The binder covers a surface made mostly of beta strands, where exposed hydrophobic side chains lie among several arginines, with an acidic loop at one side. This surface belongs to a DUF6504 domain-containing protein from a Bacillota bacterium, and the binder is an antibody Fv. Nothing here is measured: structures and outcomes alike come from computational prediction.

Target sequence: MTHRVNAPIRVICRGKQPVAFSWGGRLYTIVQVIDSWKEMGEWWEKAPEITVYQVMTDDQGLYELHYQAVGRWILYKIYD

Starting design: VH: QVQLQESGGDLVKPGGSLRLSCAASGFNANKLWGNWVRQAPGKGLEWLSSISPDSSTINYADSVKGRFTISRDNAKNSLYLQMNSLRAEDTAVYYCARAVQMTEYNKVLVYWGQGTLVTVSS VL: QSALTQPPSASGSPGQSVTISCTGTSSLIGDHDYVSWYQQHPGKAPKLMIYEVSGLYSGVPDRFSGSKSGNTASLTVSGLQAEDEADYFCSSNTDSGKIVFGGGTKLTVL

Modelled complex:
Amino acid sequence: MTHRVNAPIRVICRGKQPVAFSWGGRLYTIVQVIDSWKEMGEWWEKAPEITVYQVMTDDQGLYELHYQAVGRWILYKIYD
Amino acid sequence: QVQLQESGGDLVKPGGSLRLSCAASGFNANKLWGNWVRQAPGKGLEWLSSISPDSSTINYADSVKGRFTISRDNAKNSLYLQMNSLRAEDTAVYYCARAVQMTEYNKVLVYWGQGTLVTVSS
Amino acid sequence: QSALTQPPSASGSPGQSVTISCTGTSSLIGDHDYVSWYQQHPGKAPKLMIYEVSGLYSGVPDRFSGSKSGNTASLTVSGLQAEDEADYFCSSNTDSGKIVFGGGTKLTVL
């Protein structure tokens, strides 16, 4: 089951790779980028191309993060 | 399972040398800072050294500068501390830790090993 | 003598709240949000609890909270439980890339 969040978050990167993110006042450390790909953003919102990251955290959580071209990150959904 | 495991702690005489190792498993630690922190028996935590992911930035506490050398081997997912000219006051449990660099100066120690005991005694 | 000063001990009864202080300088605390808090049970490694003054590390119960006022940071543990009995260390970073720990506070649950 997934839970759509669609919330802005702070992501800590080393180079182009996300290594941690904060959401809801909590810090999550990323142990694995399971997959990443590019998508066209929503055309009715004039959104740019986005990079999608499917990540696993050290507590075995699964998350989908979206990187937008202007350095903005979105926690898009939680996989549970 | 994220794990850091130190090894190499031993009993050594003053003036001796030891090399500590720390292997990371269950994740790729190569994007995190490496750190060594020690704790003398019954005492608090003392940060000793940090090394950036690419080894381009290395910092030492004044108490160990010139005697200890931090290094890393990203191919082996490992962190090291070479300790020379050991003294009785270096007796402690030595922890490795990995940090996320939240901002330019703010490092947060997110993963810790279980520690390895170094005893410096005649 | 640490540049971050903590009381050596604190105590409270189960269900109560306890606050542990960490006092430093403007460069370590007041001007920046560099304070973290670590919990250490006897014989165990430290565990990150609080980052950037008030953020929780994932998996840390909401009864732990952090704040600061001026050059003093505080860790508050509410709804005390027996497992909260541990040593607590604050930390900060210098602008020269060093990490500084407070002297530690032993929290006893009565």

H: and L: mark the antibody's heavy and light chains, and target residues have no prefix. Numbering is sequential along each chain rather than by an antibody scheme.

At the start, CDR-H3 reaches across I12, A20, L27 and T29, while CDR-H1 and CDR-H2 meet R14. CDR-L2 pairs its backbone with that of G25 and L27, and nearby framework residues gather around R26.

Q: Trial 1 applies H:G26S + H:V110T to the starting design. What happens?

A: Predicted binding is far weaker. H:V110 in CDR-H3 originally rests against T29, while H:G26 in CDR-H1 has no lasting target contact. Threonine makes a packing side chain polar, and replacing glycine may restrict the loop. The variant cannot be placed reliably, so either explanation is conjecture. The start remains the running best.

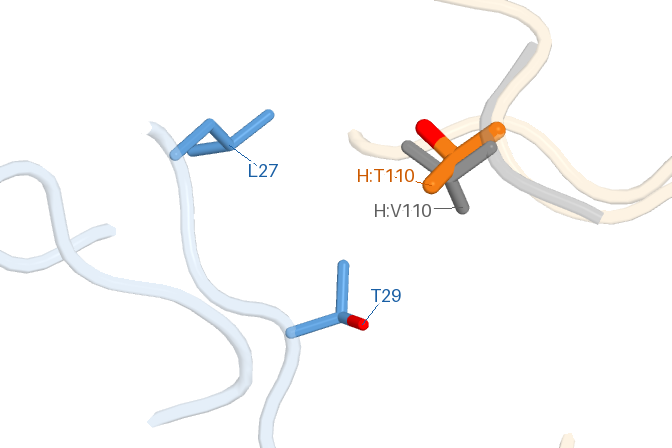
H:V110T near L27 and T29, overlaid on the earlier pose, with the old side chain gray, the new one orange and target residues blue. Here and below, any dashes link polar atoms that lie close in one sampled model; the text goes by what most predictions agree on, which may be fewer bonds.

Q: How does H:M102E + L:Y57W fare in trial 2?

A: It greatly weakens predicted binding and is dropped. Beforehand, H:M102 lies against I12 and L27, while L:Y57 touches L27 and hydrogen-bonds to T29 and D58. No dependable complex emerges afterward. A charge on the hydrophobic patch could be costly, as could losing the tyrosine hydroxyl.

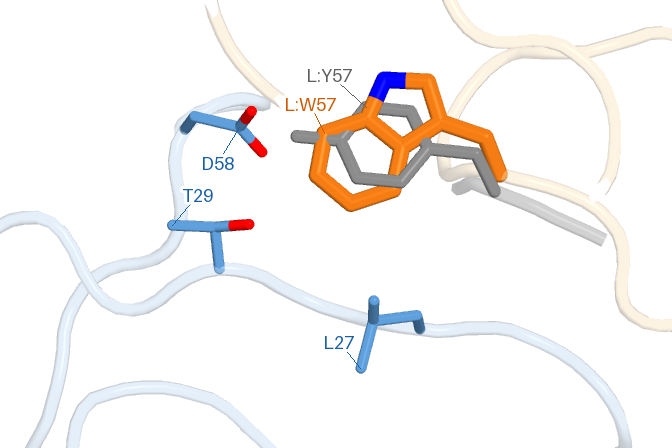
L:Y57W beside L27, T29 and D58.

Q: Trial 3 introduces H:P53D + H:Q101E. What is the effect?

A: Predicted binding is stronger, and this becomes the running best. H:P53 in CDR-H2 leans on R14, and H:Q101 in CDR-H3 hydrogen-bonds to it. Their acidic replacements each form a salt bridge with that arginine. Charge complementarity plausibly outweighs a lost contact between H:K31 and V19, though neither mutation can be credited alone.

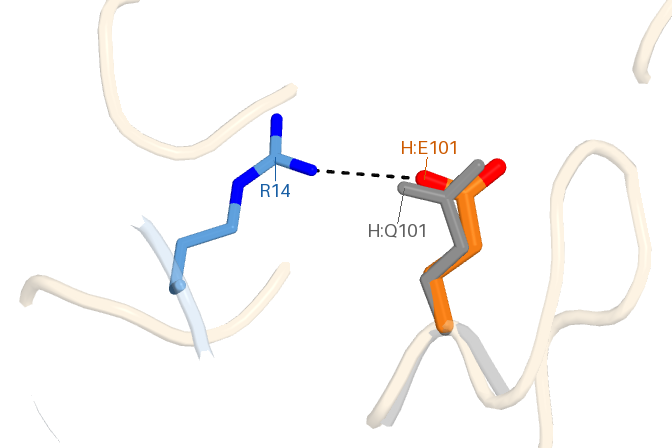
H:Q101E with the target's R14.

Q: What follows from H:M102F + L:G55S in trial 4?

A: Binding is predicted to be much weaker, so neither is kept. In the running best, H:M102 covers I12 and L27, and L:G55 grazes G25. The variant's placement is too uncertain to give contacts. A rigid ring may fit less well than flexible methionine, or serine may disturb CDR-L2.

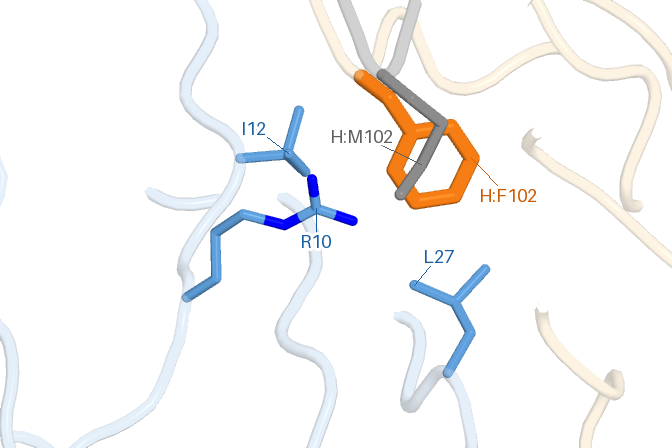
H:M102F among R10, I12 and L27.

Q: Trial 5 combines H:S52T + H:E101M. Which way does the prediction move?

A: Toward weaker binding, and the running best stands. Methionine gives up the salt bridge from H:E101 to R14 and only brushes I12. Threonine loses the faint contact of H:S52 with R14. The missing charge pair seems the likelier cause, but it is not isolated.

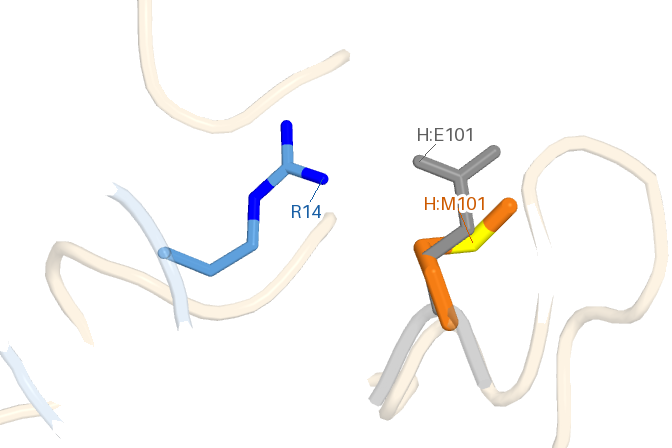
H:E101M shown with R14.

Q: What does L:H32N + L:Y51F do in trial 6?

A: It strengthens predicted binding, and both mutations are carried forward. The framework residue L:F51 sits against R26 and L27 as the tyrosine does, only without a hydroxyl. Position L:32 in CDR-L1 has no persistent target contact either way. The contacts do not explain the gain.

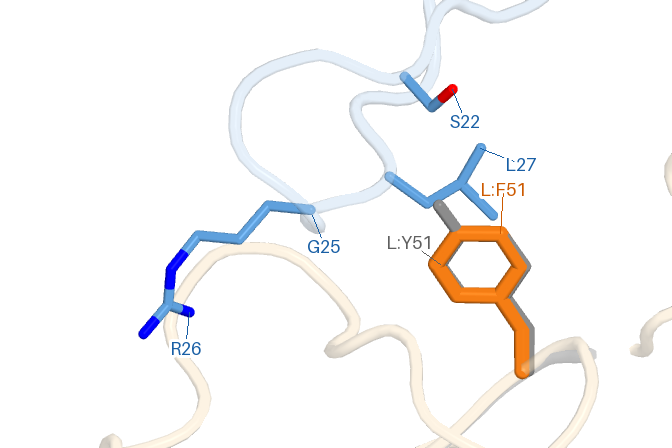
L:Y51F near S22, G25, R26 and L27.

Q: Trial 7 makes the single mutation L:F51M. How does it compare?

A: Predicted binding is far weaker, so phenylalanine stays. Methionine still reaches L27 but no longer lies against R26. A flat aromatic face probably supports the long arginine side chain in a way that a slender hydrophobic chain cannot.

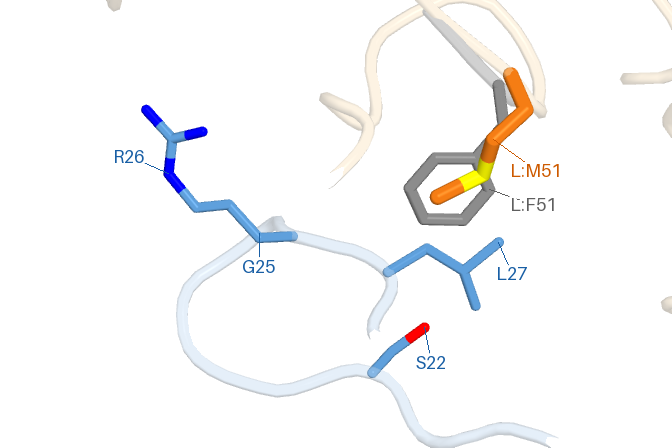
L:F51M with S22, G25, R26 and L27.

Q: What comes of H:M102L + L:L56Y in trial 8?

A: Much weaker predicted binding rules the pair out. Both positions keep their contacts: H:102 with R10, I12 and L27, and L:56 with G25, R26 and L27. Elsewhere, H:E101 loses its salt bridge to R14, and L:Y57 its backbone hydrogen bond to R26. The new shapes may shift the loops, though the local contacts do not explain so large a drop.

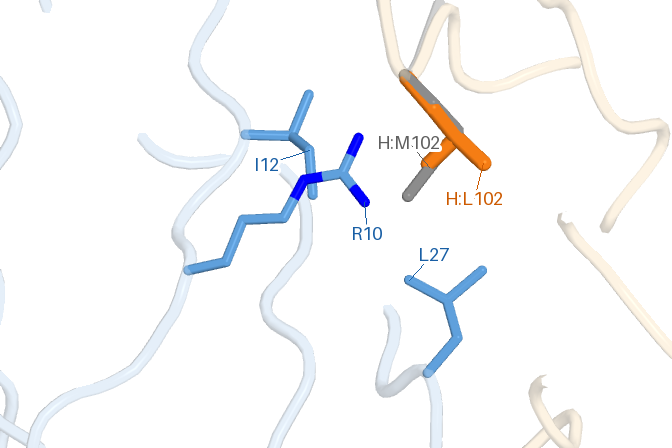
H:M102L beside R10, I12 and L27.

Q: Trial 9 tests H:L109M. What is the result?

A: Predicted binding is about the same, and the mutation is not retained. Neither side chain at this CDR-H3 position steadily engages the target. H:K31 regains contact with V19, to no evident benefit.

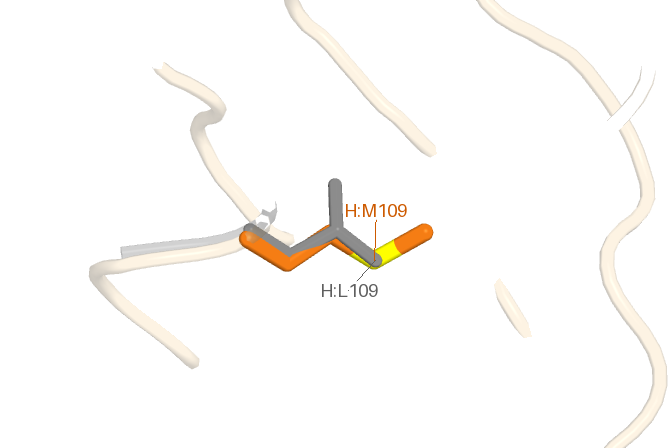
H:L109M, with no target residue near enough to draw.

Q: Where does H:Y111F + L:G55T lead in trial 10?

A: To far weaker predicted binding, leaving the running best in place. Phenylalanine cannot make the hydrogen bond from H:Y111 to T29, although it touches T29, V31 and D58. L:T55 now presses on R26, while L:F51 loses R26 and both H:V110 and L:Y57 lose their packing against T29. Threonine may crowd its neighbours, and the missing hydroxyl may contribute.

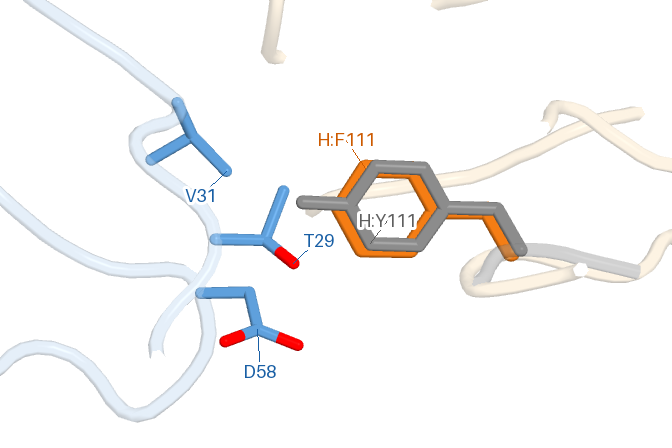
H:Y111F near T29, V31 and D58.

Q: Trial 11 substitutes L:F51K. How does the design respond?

A: Its predicted binding weakens sharply, and lysine is rejected. The ring against R26 and L27 is gone, and no trustworthy arrangement of the complex results. Positive charge near R26 may hurt, but neutral methionine also fares badly here, suggesting that the ring itself matters.

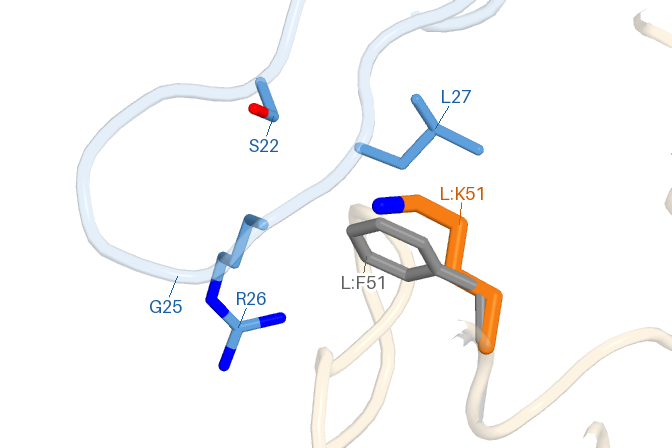
L:F51K overlaid on the earlier pose, with S22, G25, R26 and L27.

Q: What is the effect of H:N28T + H:K31N in trial 12?

A: Predicted binding is essentially unchanged, so the running best stays. Position H:28 skims V31 before and after. H:N31 keeps R14 but trades Q17 for V19, which H:L32 also picks up. H:E101 loses its salt bridge to R14, so that loss can apparently be tolerated or offset.

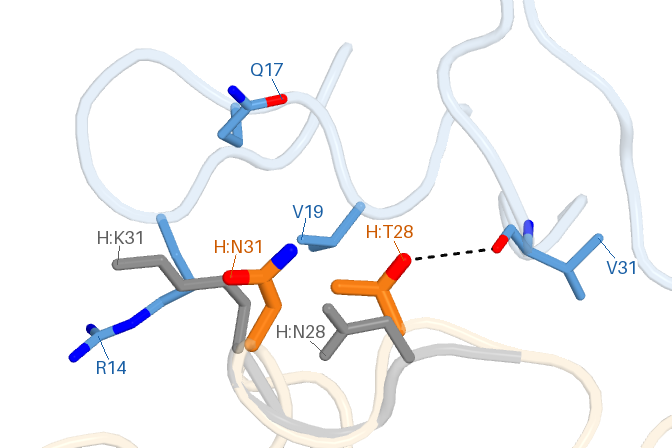
H:N28T + H:K31N with R14, Q17, V19 and V31.

Q: Trial 13 tries H:V100I. What happens?

A: There is little change in predicted binding, and valine is kept. Valine contacts I12 and A20, whereas the larger isoleucine contacts only I12. This CDR-H3 site seems to accept either branched hydrophobic residue without rewarding extra bulk.

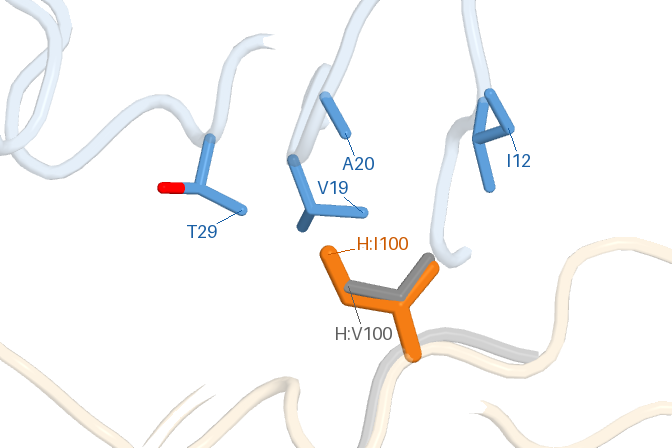
H:V100I among I12, V19, A20 and T29.

Q: How does H:D53N + H:Y111L compare in trial 14?

A: Predicted binding stays roughly level, and the pair is not adopted. H:N53 holds R14 by a hydrogen bond in place of a salt bridge. H:L111 still meets D58 but cannot hydrogen-bond to T29. L:Y57 stops packing against T29, and H:K31 gains V19. Unless these changes compensate, the hydroxyl of H:Y111 is dispensable, which casts suspicion on L:G55T in trial 10.

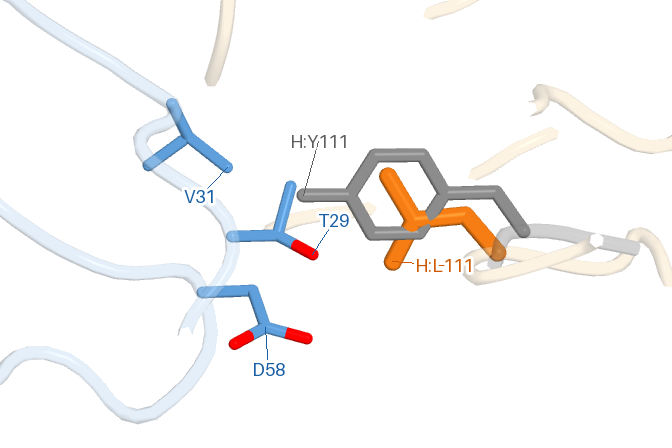
H:Y111L beside T29, V31 and D58.

Q: Trial 15 introduces H:A29L. What follows?

A: Binding is predicted to be stronger, giving a new running best. Neither residue makes steady contact with the target, but nearby H:F27 gains M56. H:Y111 now rests on T29 and moves its hydrogen bond from there to D58, while H:V110 and L:Y57 lose packing against T29. Leucine may act indirectly, by reshaping CDR-H1.

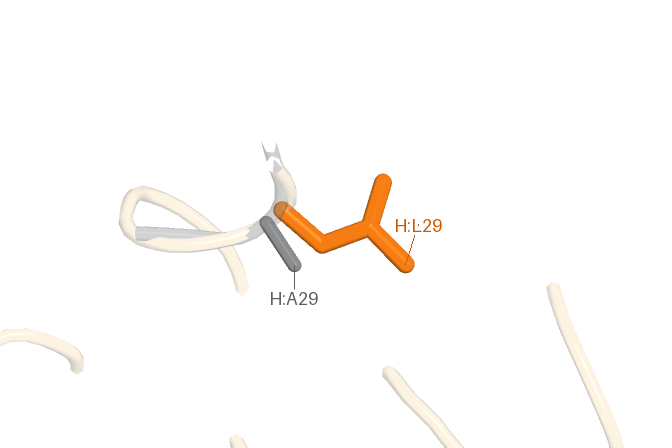
H:A29L, with no target residue within drawing range.

Q: What does H:F27L + L:E52I bring in trial 16?

A: Predicted binding is much weaker, and both are discarded. In the running best, H:F27 spans V31, Q32 and M56, and L:E52 forms a salt bridge with R10. The variant has no reliable placement. Leucine offers less surface and isoleucine cannot pair with a charge, so either could be responsible.

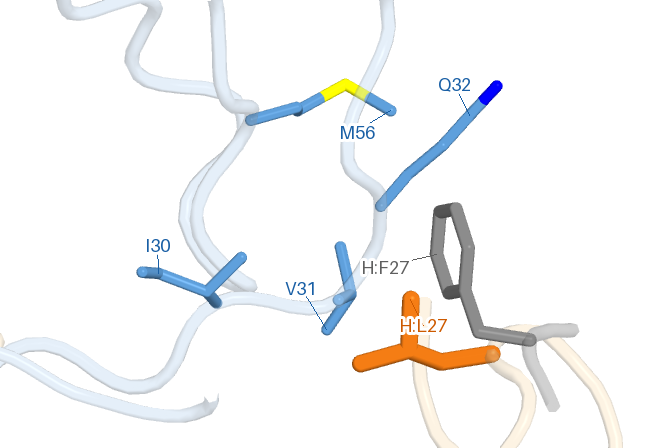
H:F27L overlaid on the earlier pose, with I30, V31, Q32 and M56.

Q: Trial 17 makes the mutation L:L56R. How does it fare?

A: It leaves predicted binding far weaker, so leucine remains. Arginine preserves the backbone hydrogen bonds with G25 and L27 and the packing against R26, but sets a positive charge close to that target arginine. Repulsion is the likely cost. Farther away, H:E101 loses its salt bridge to R14, while H:D53 gains packing there.

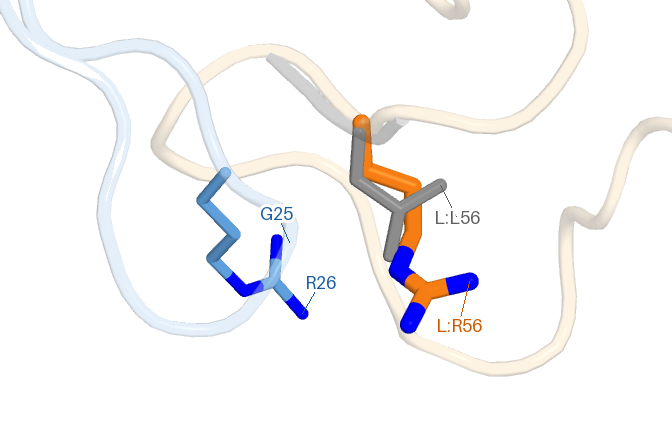
L:L56R beside G25 and R26.

The overall best is the design from trial 15, carrying H:A29L + H:P53D + H:Q101E + L:H32N + L:Y51F. Its predicted binding is far stronger than that of the start, and its interface is modelled with confidence.

Final design: VH: QVQLQESGGDLVKPGGSLRLSCAASGFNLNKLWGNWVRQAPGKGLEWLSSISDDSSTINYADSVKGRFTISRDNAKNSLYLQMNSLRAEDTAVYYCARAVEMTEYNKVLVYWGQGTLVTVSS VL: QSALTQPPSASGSPGQSVTISCTGTSSLIGDNDYVSWYQQHPGKAPKLMIFEVSGLYSGVPDRFSGSKSGNTASLTVSGLQAEDEADYFCSSNTDSGKIVFGGGTKLTVL

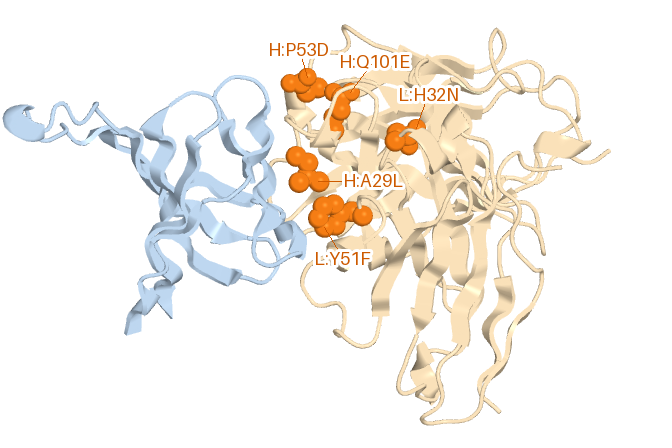
The whole final complex, with the target pale blue, the binder pale orange and side chains that differ from the start as orange spheres.

The predictions favor a binder that meets this target's arginines with acids: H:D53 and H:E101 at R14, L:E52 at R10 and L:D62 at R26. The last is untested, and an individual salt bridge to R14 can sometimes be spared. The hydrophobic patch around I12 suits methionine at H:102 and valine or isoleucine at H:100. Aromatic rings cover much of the rest, most clearly L:F51 against R26 and L27, along with H:F27 over V31, Q32 and M56, perhaps helped by leucine at H:29. L:Y57 and H:Y111 engage T29 and D58, while the backbones of L:L56 and L:S58 pair with the strand around L27.

The predictions argue against positive charge beside R26 and against removing the ring at L:51. Less certainly, because the evidence comes from paired mutations, they also discourage enlarging L:G55, replacing H:M102, or giving up the ring at H:27 and the acid at L:52.